A valine on one helix of the target lies where hydrophobic side chains of the starting binder converge. The target is a LysR substrate-binding domain-containing protein from Microbacteriaceae, possibly a single domain of it, and the binder is a 63-residue minibinder. All structures and binding outcomes described here come from computational prediction, not from measurement.

Target sequence: MGGRGLAMAELMVEPLDIALPLDHRLADRPTVTAADLVGETWIGVPDGFPFERIMQEIETASGGPVRVEQRFASTRVTEAFVAAGLGIAVVPRYTAGTAGIVVKPLRGVNSVRHIVALMRPDRAERLSVRTVVRELWAQAGRIVHAM

Starting binder sequence: MERIRASSFEDDDDVTVDIDIEEVDGVIRVTVRTRSNNGELTFRFSVPSDFDSSDLDLYIRFI

Predicted starting complex, target first:
């Protein structure tokens, strides 16, 4: 079912971070910038995937080309390649795995995705739907704040 | 316990959303799991004992 004609409630905004191998020169940094990433080899996504736009923004902000060696639709495969030292990648902060990688916030680029609840407009006023959406909002806030 | 399954947006066919509802000691617990190839977000909360899941109709999407 597509999203056309549906009511939408935003639950959270998820940052897209930079995944690095554990031994990367930037691994001990609290954050990274696009300039920090000049010259890096990237694991990318297929054409048309939302993460590709973020890669283009990094290229623009860094002032140099982003070199992509491999492209995968799967974040798990991407993380495995990063852990093996075959490149760096953009990963979602709250849903990415952590085995063999470190994940760094990217400063200076608005790299996010949105997690939303969708419902039929005629169903949005149901007590059951409103109750669940309200609770999802509360829990999404906990994830974001790591409470 | 009933399971309600929902799909995510079209450009991520591997994302699923499961909603599990169970009653334990007069409390109704709801678990919402979003699963993709590389991760899962789980939301857990309680609702009143008169909560009626039979008309629950919603989807979770990443955009």
């Amino acid at each position: 079912m597509g999203g056309r004609g549906l009511a939408m409630a935003e639950l959270m905004v998820e940052p897209l971070d930079i995944a690095l191998p554990l031994d990367h020169r930037l691994a001990d940094r609290p954050t990274v910038t696009a300039a920090d990433l000049v010259g890096e080899t990237w694991i990318g996504v297929p054409d048309g995937f939302p993460f590709e736009r973020i890669m283009q923004e990094i290229e623009t902000a860094s002032g140099g080309p982003v070199r992509v060696e491999q492209r995968f639709a799967s974040t798990r495969v991407t993380e495995a390649f990063v852990a093996a030292g075959l490149g760096i990648a953009v990963v979602p902060r709250y849903t990415a795995g952590t085995a063999g990688i470190v994940v760094k916030p990217l400063r200076g680029v608005n790299s996010v995705r949105h997690i939303v609840a969708l419902m039929r407009p005629d169903r949005a006023e149901r007590l059951s739907v409103r109750t669940v959406v309200r609770e999802l909002w509360a829990q999404a806030g906990r994830i974001v704040h790591a409470m | 316990m009933e399971r309600i399954r929902a799909s995510s947006f079209e450009d991520d066919d591997d994302v699923t959303v499961d909603i599990d509802i169970e009653e334990v000691d007069g409390v109704i617990r709801v678990t919402v799991r979003t699963r993709s190839n590389n991760g899962e977000l789980t939301f857990r909360f309680s609702v009143p004992s008169d909560f009626d899941s039979s008309d629950l109709d919603l989807y979770i999407r990443f955009i």

That valine is target V132. Binder F43, F45, F51, L56 and L58 cover its helix, while binder residues 59 to 63 pair through their backbone with the target strand from H114 to L118. Replacements are always in the binder. Each mutant is built on, and compared with, the reference: the best design so far, initially the starting binder.

On a first look, L41V with D55S is predicted to hurt binding. In the reference, L41 rests against target T95 and I143, and D55 touches target R126 and hydrogen-bonds to it and to S128. The mutant cannot be placed reliably on the target. Shorter reach at one position and lost charge at the other are both plausible causes.

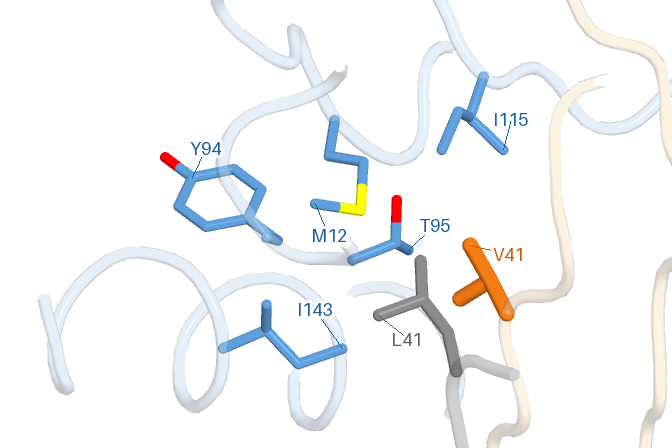
L41V beside target Y94, T95 and I143, with the old side chain in gray, the new one in orange and target residues in blue. Each close-up shows one of several predicted models, with close polar atoms joined by dashes; the text goes by what most predictions agree on, which may be fewer bonds.

Were the binder to take on I63T, the predicted result would be essentially no change in binding. Threonine gives up isoleucine's packing against target H114 and V116 but keeps the backbone hydrogen bond to H114. This terminal residue appears to matter mainly through its backbone.

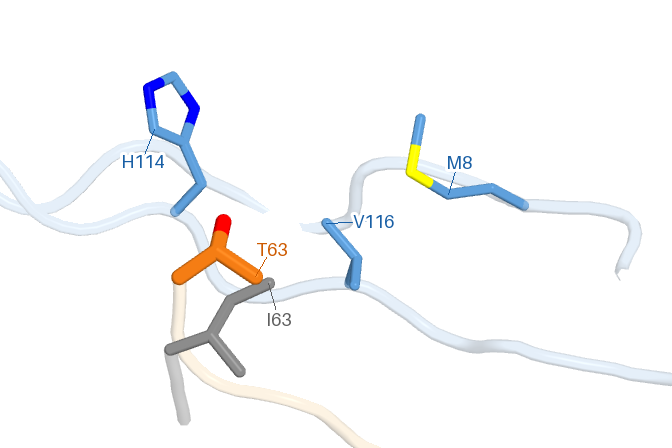
I63T near target H114 and V116.

With F45K and L58I, modelled binding comes out weaker than for the reference. F45 lies across target V132, E135 and L136, and L58 also meets V132. No dependable binding mode emerges for the mutant. A charged lysine probably suits this largely nonpolar surface poorly, although the effects of the two replacements cannot be separated.

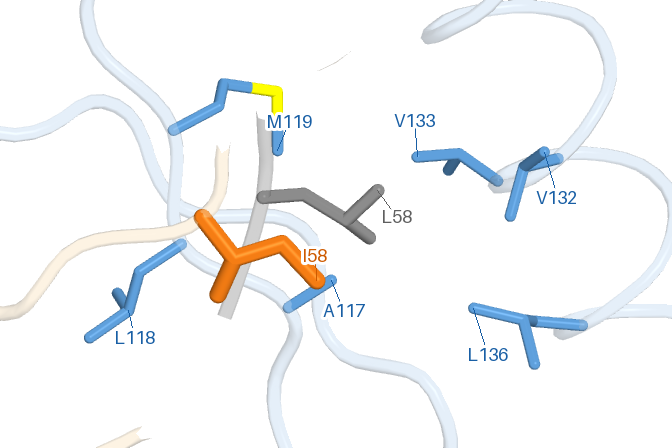
L58I laid onto the earlier design's pose, near target M119, V132 and L136.

N37D looks binding-neutral in the prediction. N37 only grazes target S74, whereas D37 rests against target A73 and makes backbone hydrogen bonding with T75. Binder I60 meanwhile loses contact with target A117. The added contacts bring no net benefit, and the starting binder remains the reference.

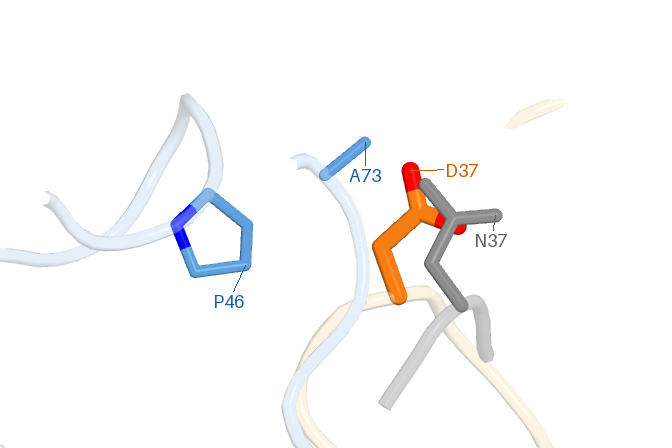
N37D near target P46 and A73, with the old binder laid onto the new pose.

If the binder carried F43Y, the expected result would be a loss of binding. F43 sits among target L136, Q139, A140 and I143, and the tyrosine mutant has no trustworthy placement. Only a hydroxyl is added, which suggests that this site lacks the room or a polar partner for it.

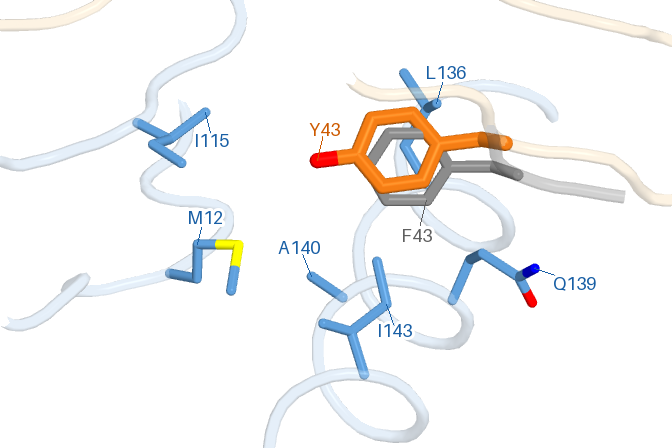
F43Y among target L136, Q139, A140 and I143.

With F43Q, predicted binding falls below that of the reference. The ring that covers target L136, A140 and I143 becomes a flexible amide, and the complex is left uncertain. Glutamine presumably offers these side chains too little nonpolar surface.

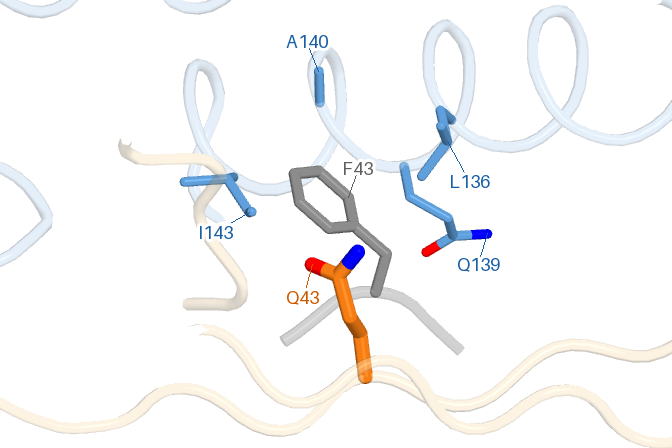
F43Q laid onto the earlier design's pose, beside target L136, Q139, A140 and I143.

F43L appears to hurt computed binding. Leucine keeps the hydrophobic character, yet the mutant finds no convincing position on the target. Taken together, the replacements at position 43 suggest that the patch from target L136 to I143 needs a side chain that is both broad and wholly nonpolar.

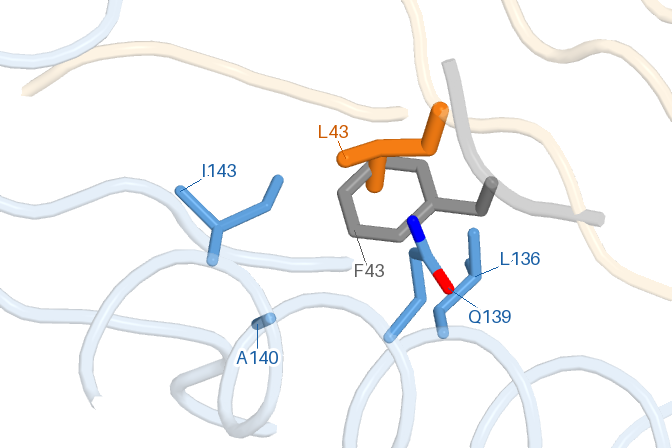
F43L facing target L136, Q139, A140 and I143.

Adopting D52L and D55E would, by prediction, reduce binding. D52 only brushes target S128, while D55 hydrogen-bonds to target R126 and S128. The mutant's pose is unresolved. Glutamate keeps the charge but may overreach these partners, and leucine removes a charge from the loop; either could be responsible.

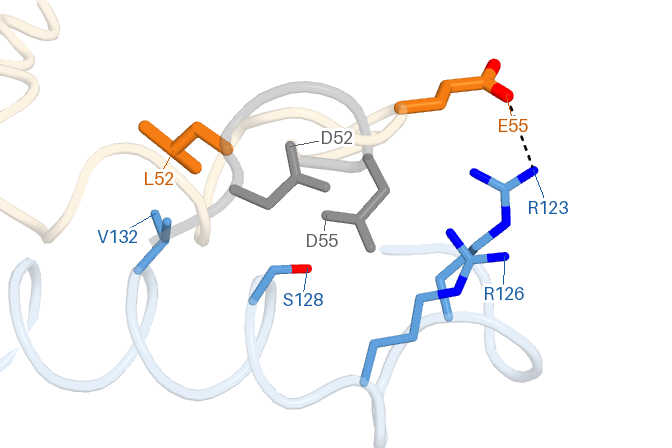
D52L and D55E near target R123, R126 and S128.

With N38T, modelled binding comes out far stronger than for the reference. N38 hydrogen-bonds to target T75. T38 instead nestles against target P50 and F51, makes backbone hydrogen bonds with target T95 and R113, and forms a further hydrogen bond to R113. Threonine's methyl and hydroxyl groups probably suit this meeting of nonpolar and polar surfaces. The gain comes even though binder D55 and L56 lose contacts with target S128, and binder I60 with target A117. N38T is carried into the new reference.

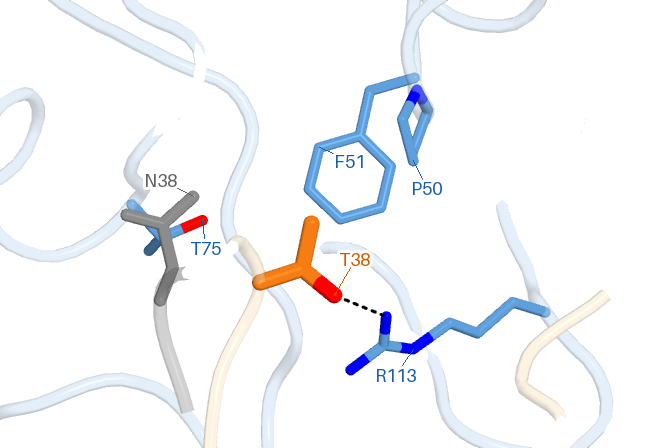
N38T near target P50, F51, T75 and R113, with the old binder laid onto the new pose.

D52S seems to weaken predicted binding. Aspartate and serine alike make only glancing contact with target S128. Elsewhere, binder T38 loses target P50 and binder F51 loses target T131, while other contacts form, including binder D12 with target F49. These mixed shifts do not clearly explain the result.

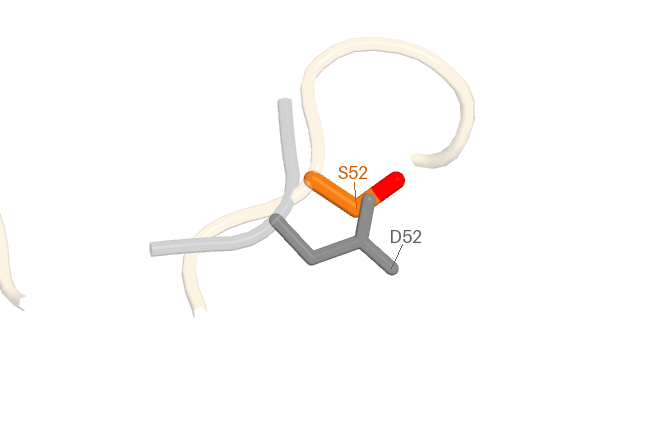
D52S, with no target residue close enough to be drawn.

Were the binder to acquire L58M, a large loss of binding would be expected. L58 contacts target V132, and methionine extends this to target M119 and V129. Binder R44 gains a backbone hydrogen bond with target Q139, while T38 loses target P50. Touching more residues does not help here; the flexible chain may fit poorly, but the contacts do not account for so large a drop.

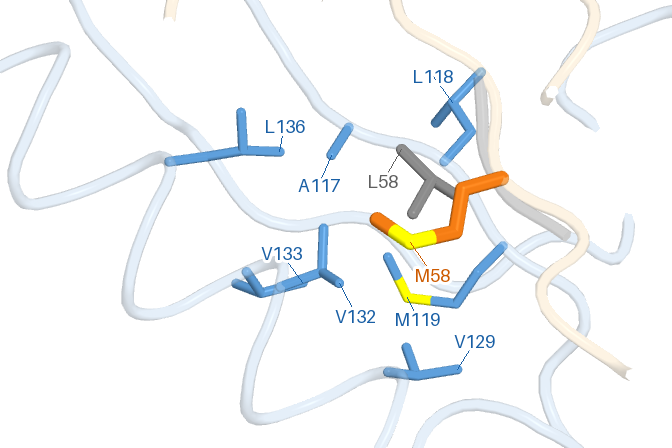
L58M among target M119, V129, V132 and L136.

With L58F, computed binding is stronger than for the reference. The ring keeps leucine's contact with target V132 and also reaches L136, which binder F45 relinquishes. Binder D55 and L56 regain their contacts with target S128, although D55 loses a salt bridge to target R126. A rigid aromatic face probably covers this helix better than leucine or methionine does. L58F joins N38T in the reference.

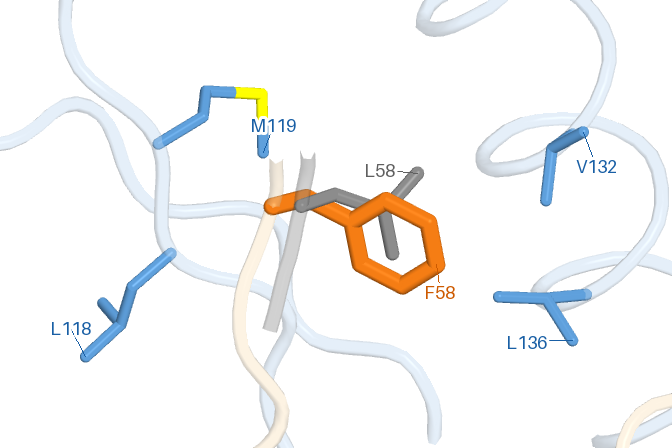
L58F near target M119, V132 and L136.

L41Y with I63N appears to help binding in the model. L41 lies against target Y94 and T95 in the reference, whereas Y41 contacts target M12, E14 and I115 and hydrogen-bonds to E14 and R113. N63 retains its backbone bond and contact with target H114 but leaves V116. Binder D13 and T38 also gain target F49. Tyrosine's ring and hydroxyl plausibly suit a nonpolar patch edged by charges, but neither replacement is tested alone. Both are carried forward.

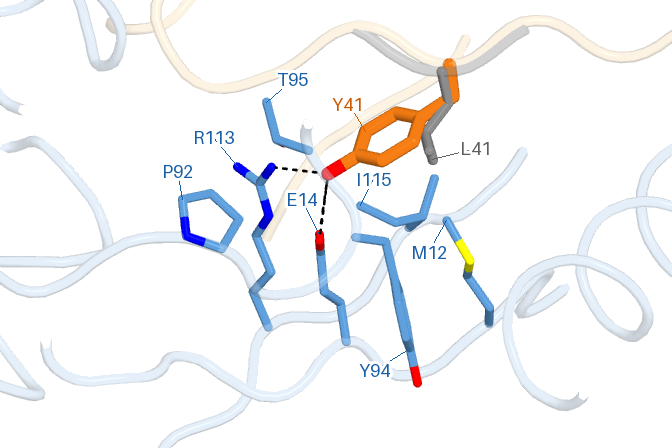
L41Y among target M12, E14, Y94, T95, R113 and I115.

If the binder took on F9V, predicted binding would stay about the same. F9 leans on target L6, and valine makes no lasting contact with the target. This peripheral contact seems dispensable, and the reference keeps F9.

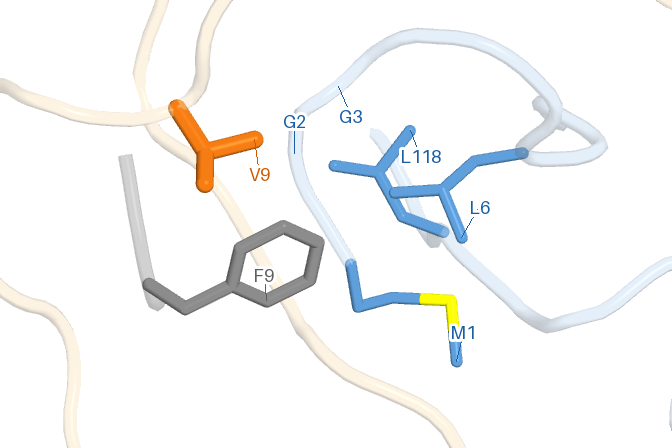
F9V near target G2, G3 and L6, with the old binder laid onto the new pose.

With V47L and F51I, modelled binding comes out far weaker than for the reference. Binder F51 spans target S128, T131 and V132, but isoleucine reaches only L127 and S128. L47 skims target T131, V132 and E135, where valine skims T131 alone, and evidently does not compensate. Farther away, binder D13 and T38 lose target F49, and Y41 loses its packing against target E14.

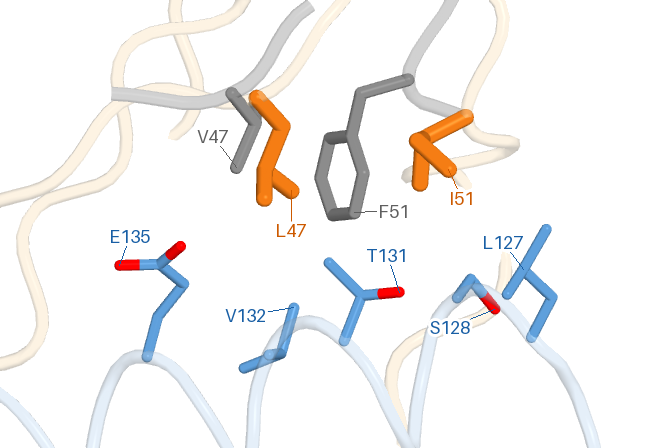
V47L and F51I along target L127, S128, T131, V132 and E135.

F51I alone is predicted to hurt binding severely. Isoleucine again meets target L127 and S128 and leaves T131 and V132. Binder D55 trades its backbone hydrogen bond with target R126 for a salt bridge, and D57 loses packing against target R123. This replacement is thus sufficient for a large drop, probably because the shorter, branched side chain cannot cover the helix as the ring does.

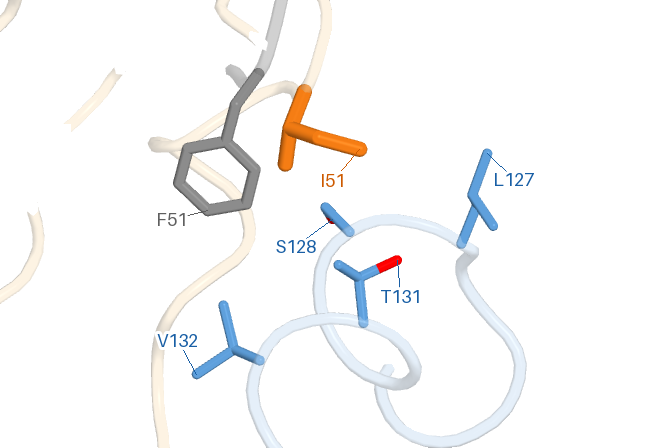
F51I beside target L127, S128, T131 and V132.

Were the binder to combine F51I with F62L, the computed result would be a large loss of binding. I51 retains only target S128, while L62 keeps phenylalanine's contacts with target R113 and I115. Because F51I causes a large drop by itself, this mutant says little about position 62.

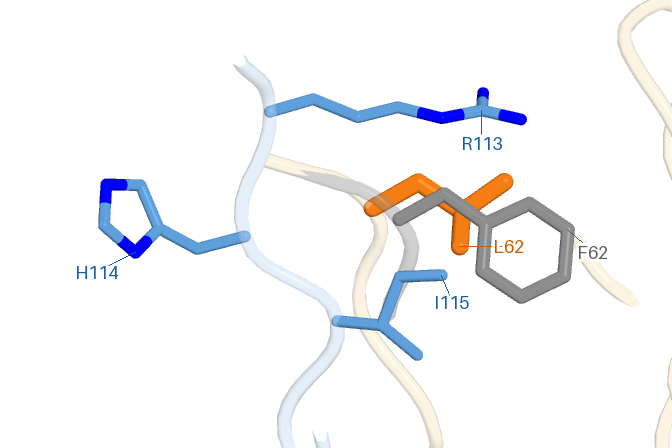
F62L beside target R113, H114 and I115.

With D57P and I60A, expected binding is far below that of the reference. D57 forms a salt bridge with target R123, and I60 lies against target A117. The mutant yields no credible complex. Proline removes the charge and constrains the loop leading into the pairing strand, while alanine removes bulk from that strand; their shares of the loss are unknown.

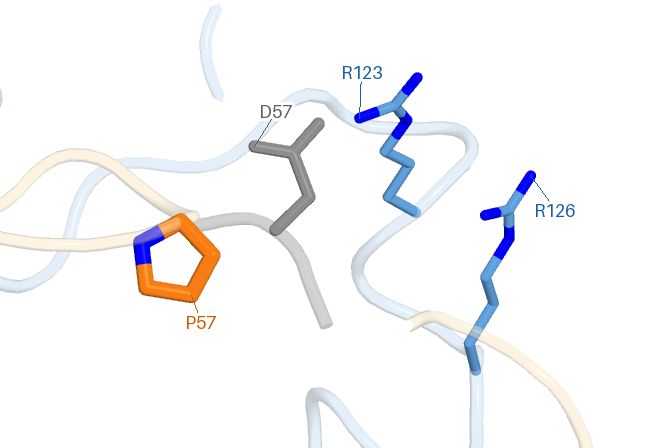
D57P near target R123 and R126.

N37D with F62L seems to lower predicted binding. D37 keeps asparagine's contact with target A73 and its backbone bond to T75, and L62 still meets target R113 and I115. Binder D13 loses target F49. N37D is neutral on the starting binder, so the smaller side chain at position 62 is the likelier cause, though it is not isolated.

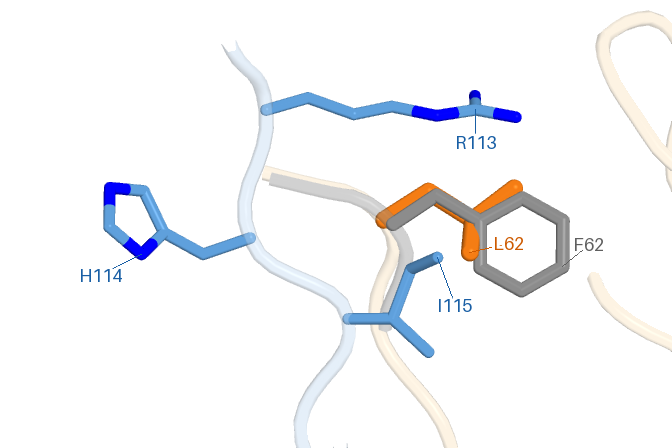
F62L next to target R113, H114 and I115.

The best design overall carries N38T, L41Y, L58F and I63N. It is predicted to bind far better than the starting binder, and its interface is modelled with confidence.

Final binder sequence: MERIRASSFEDDDDVTVDIDIEEVDGVIRVTVRTRSNTGEYTFRFSVPSDFDSSDLDFYIRFN

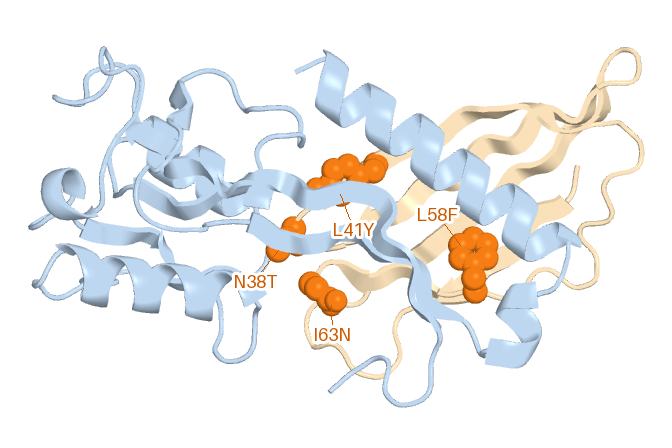
The final complex, with the target in pale blue, the binder in pale orange and the side chains that differ from the start as orange spheres.

For this target, the predictions favor a binder that covers the helix from target S128 to I143 with phenylalanines: binder F51 over T131 and V132, F58 over V132 and L136, and F43 against L136, A140 and I143, with F45 alongside. They favor threonine at binder position 38, between target F49, F51 and R113. Tyrosine at position 41, hydrogen-bonded to target E14 and R113, is also favored, although it is tested only together with I63N.

The favored design also keeps backbone pairing between binder residues 59 to 63 and target H114 to L118, with hydrophobic I60 and F62. It retains binder D55 and D57 facing target R126 and R123, though replacements at these four positions occur only in pairs. Binder positions 9 and 63 appear tolerant, as does 37 on the starting binder. The predictions argue against tyrosine, glutamine or leucine at position 43, isoleucine at 51, serine at 52 and methionine at 58. On the target helix, hydrophobicity alone appears insufficient, and the shape of the side chain matters.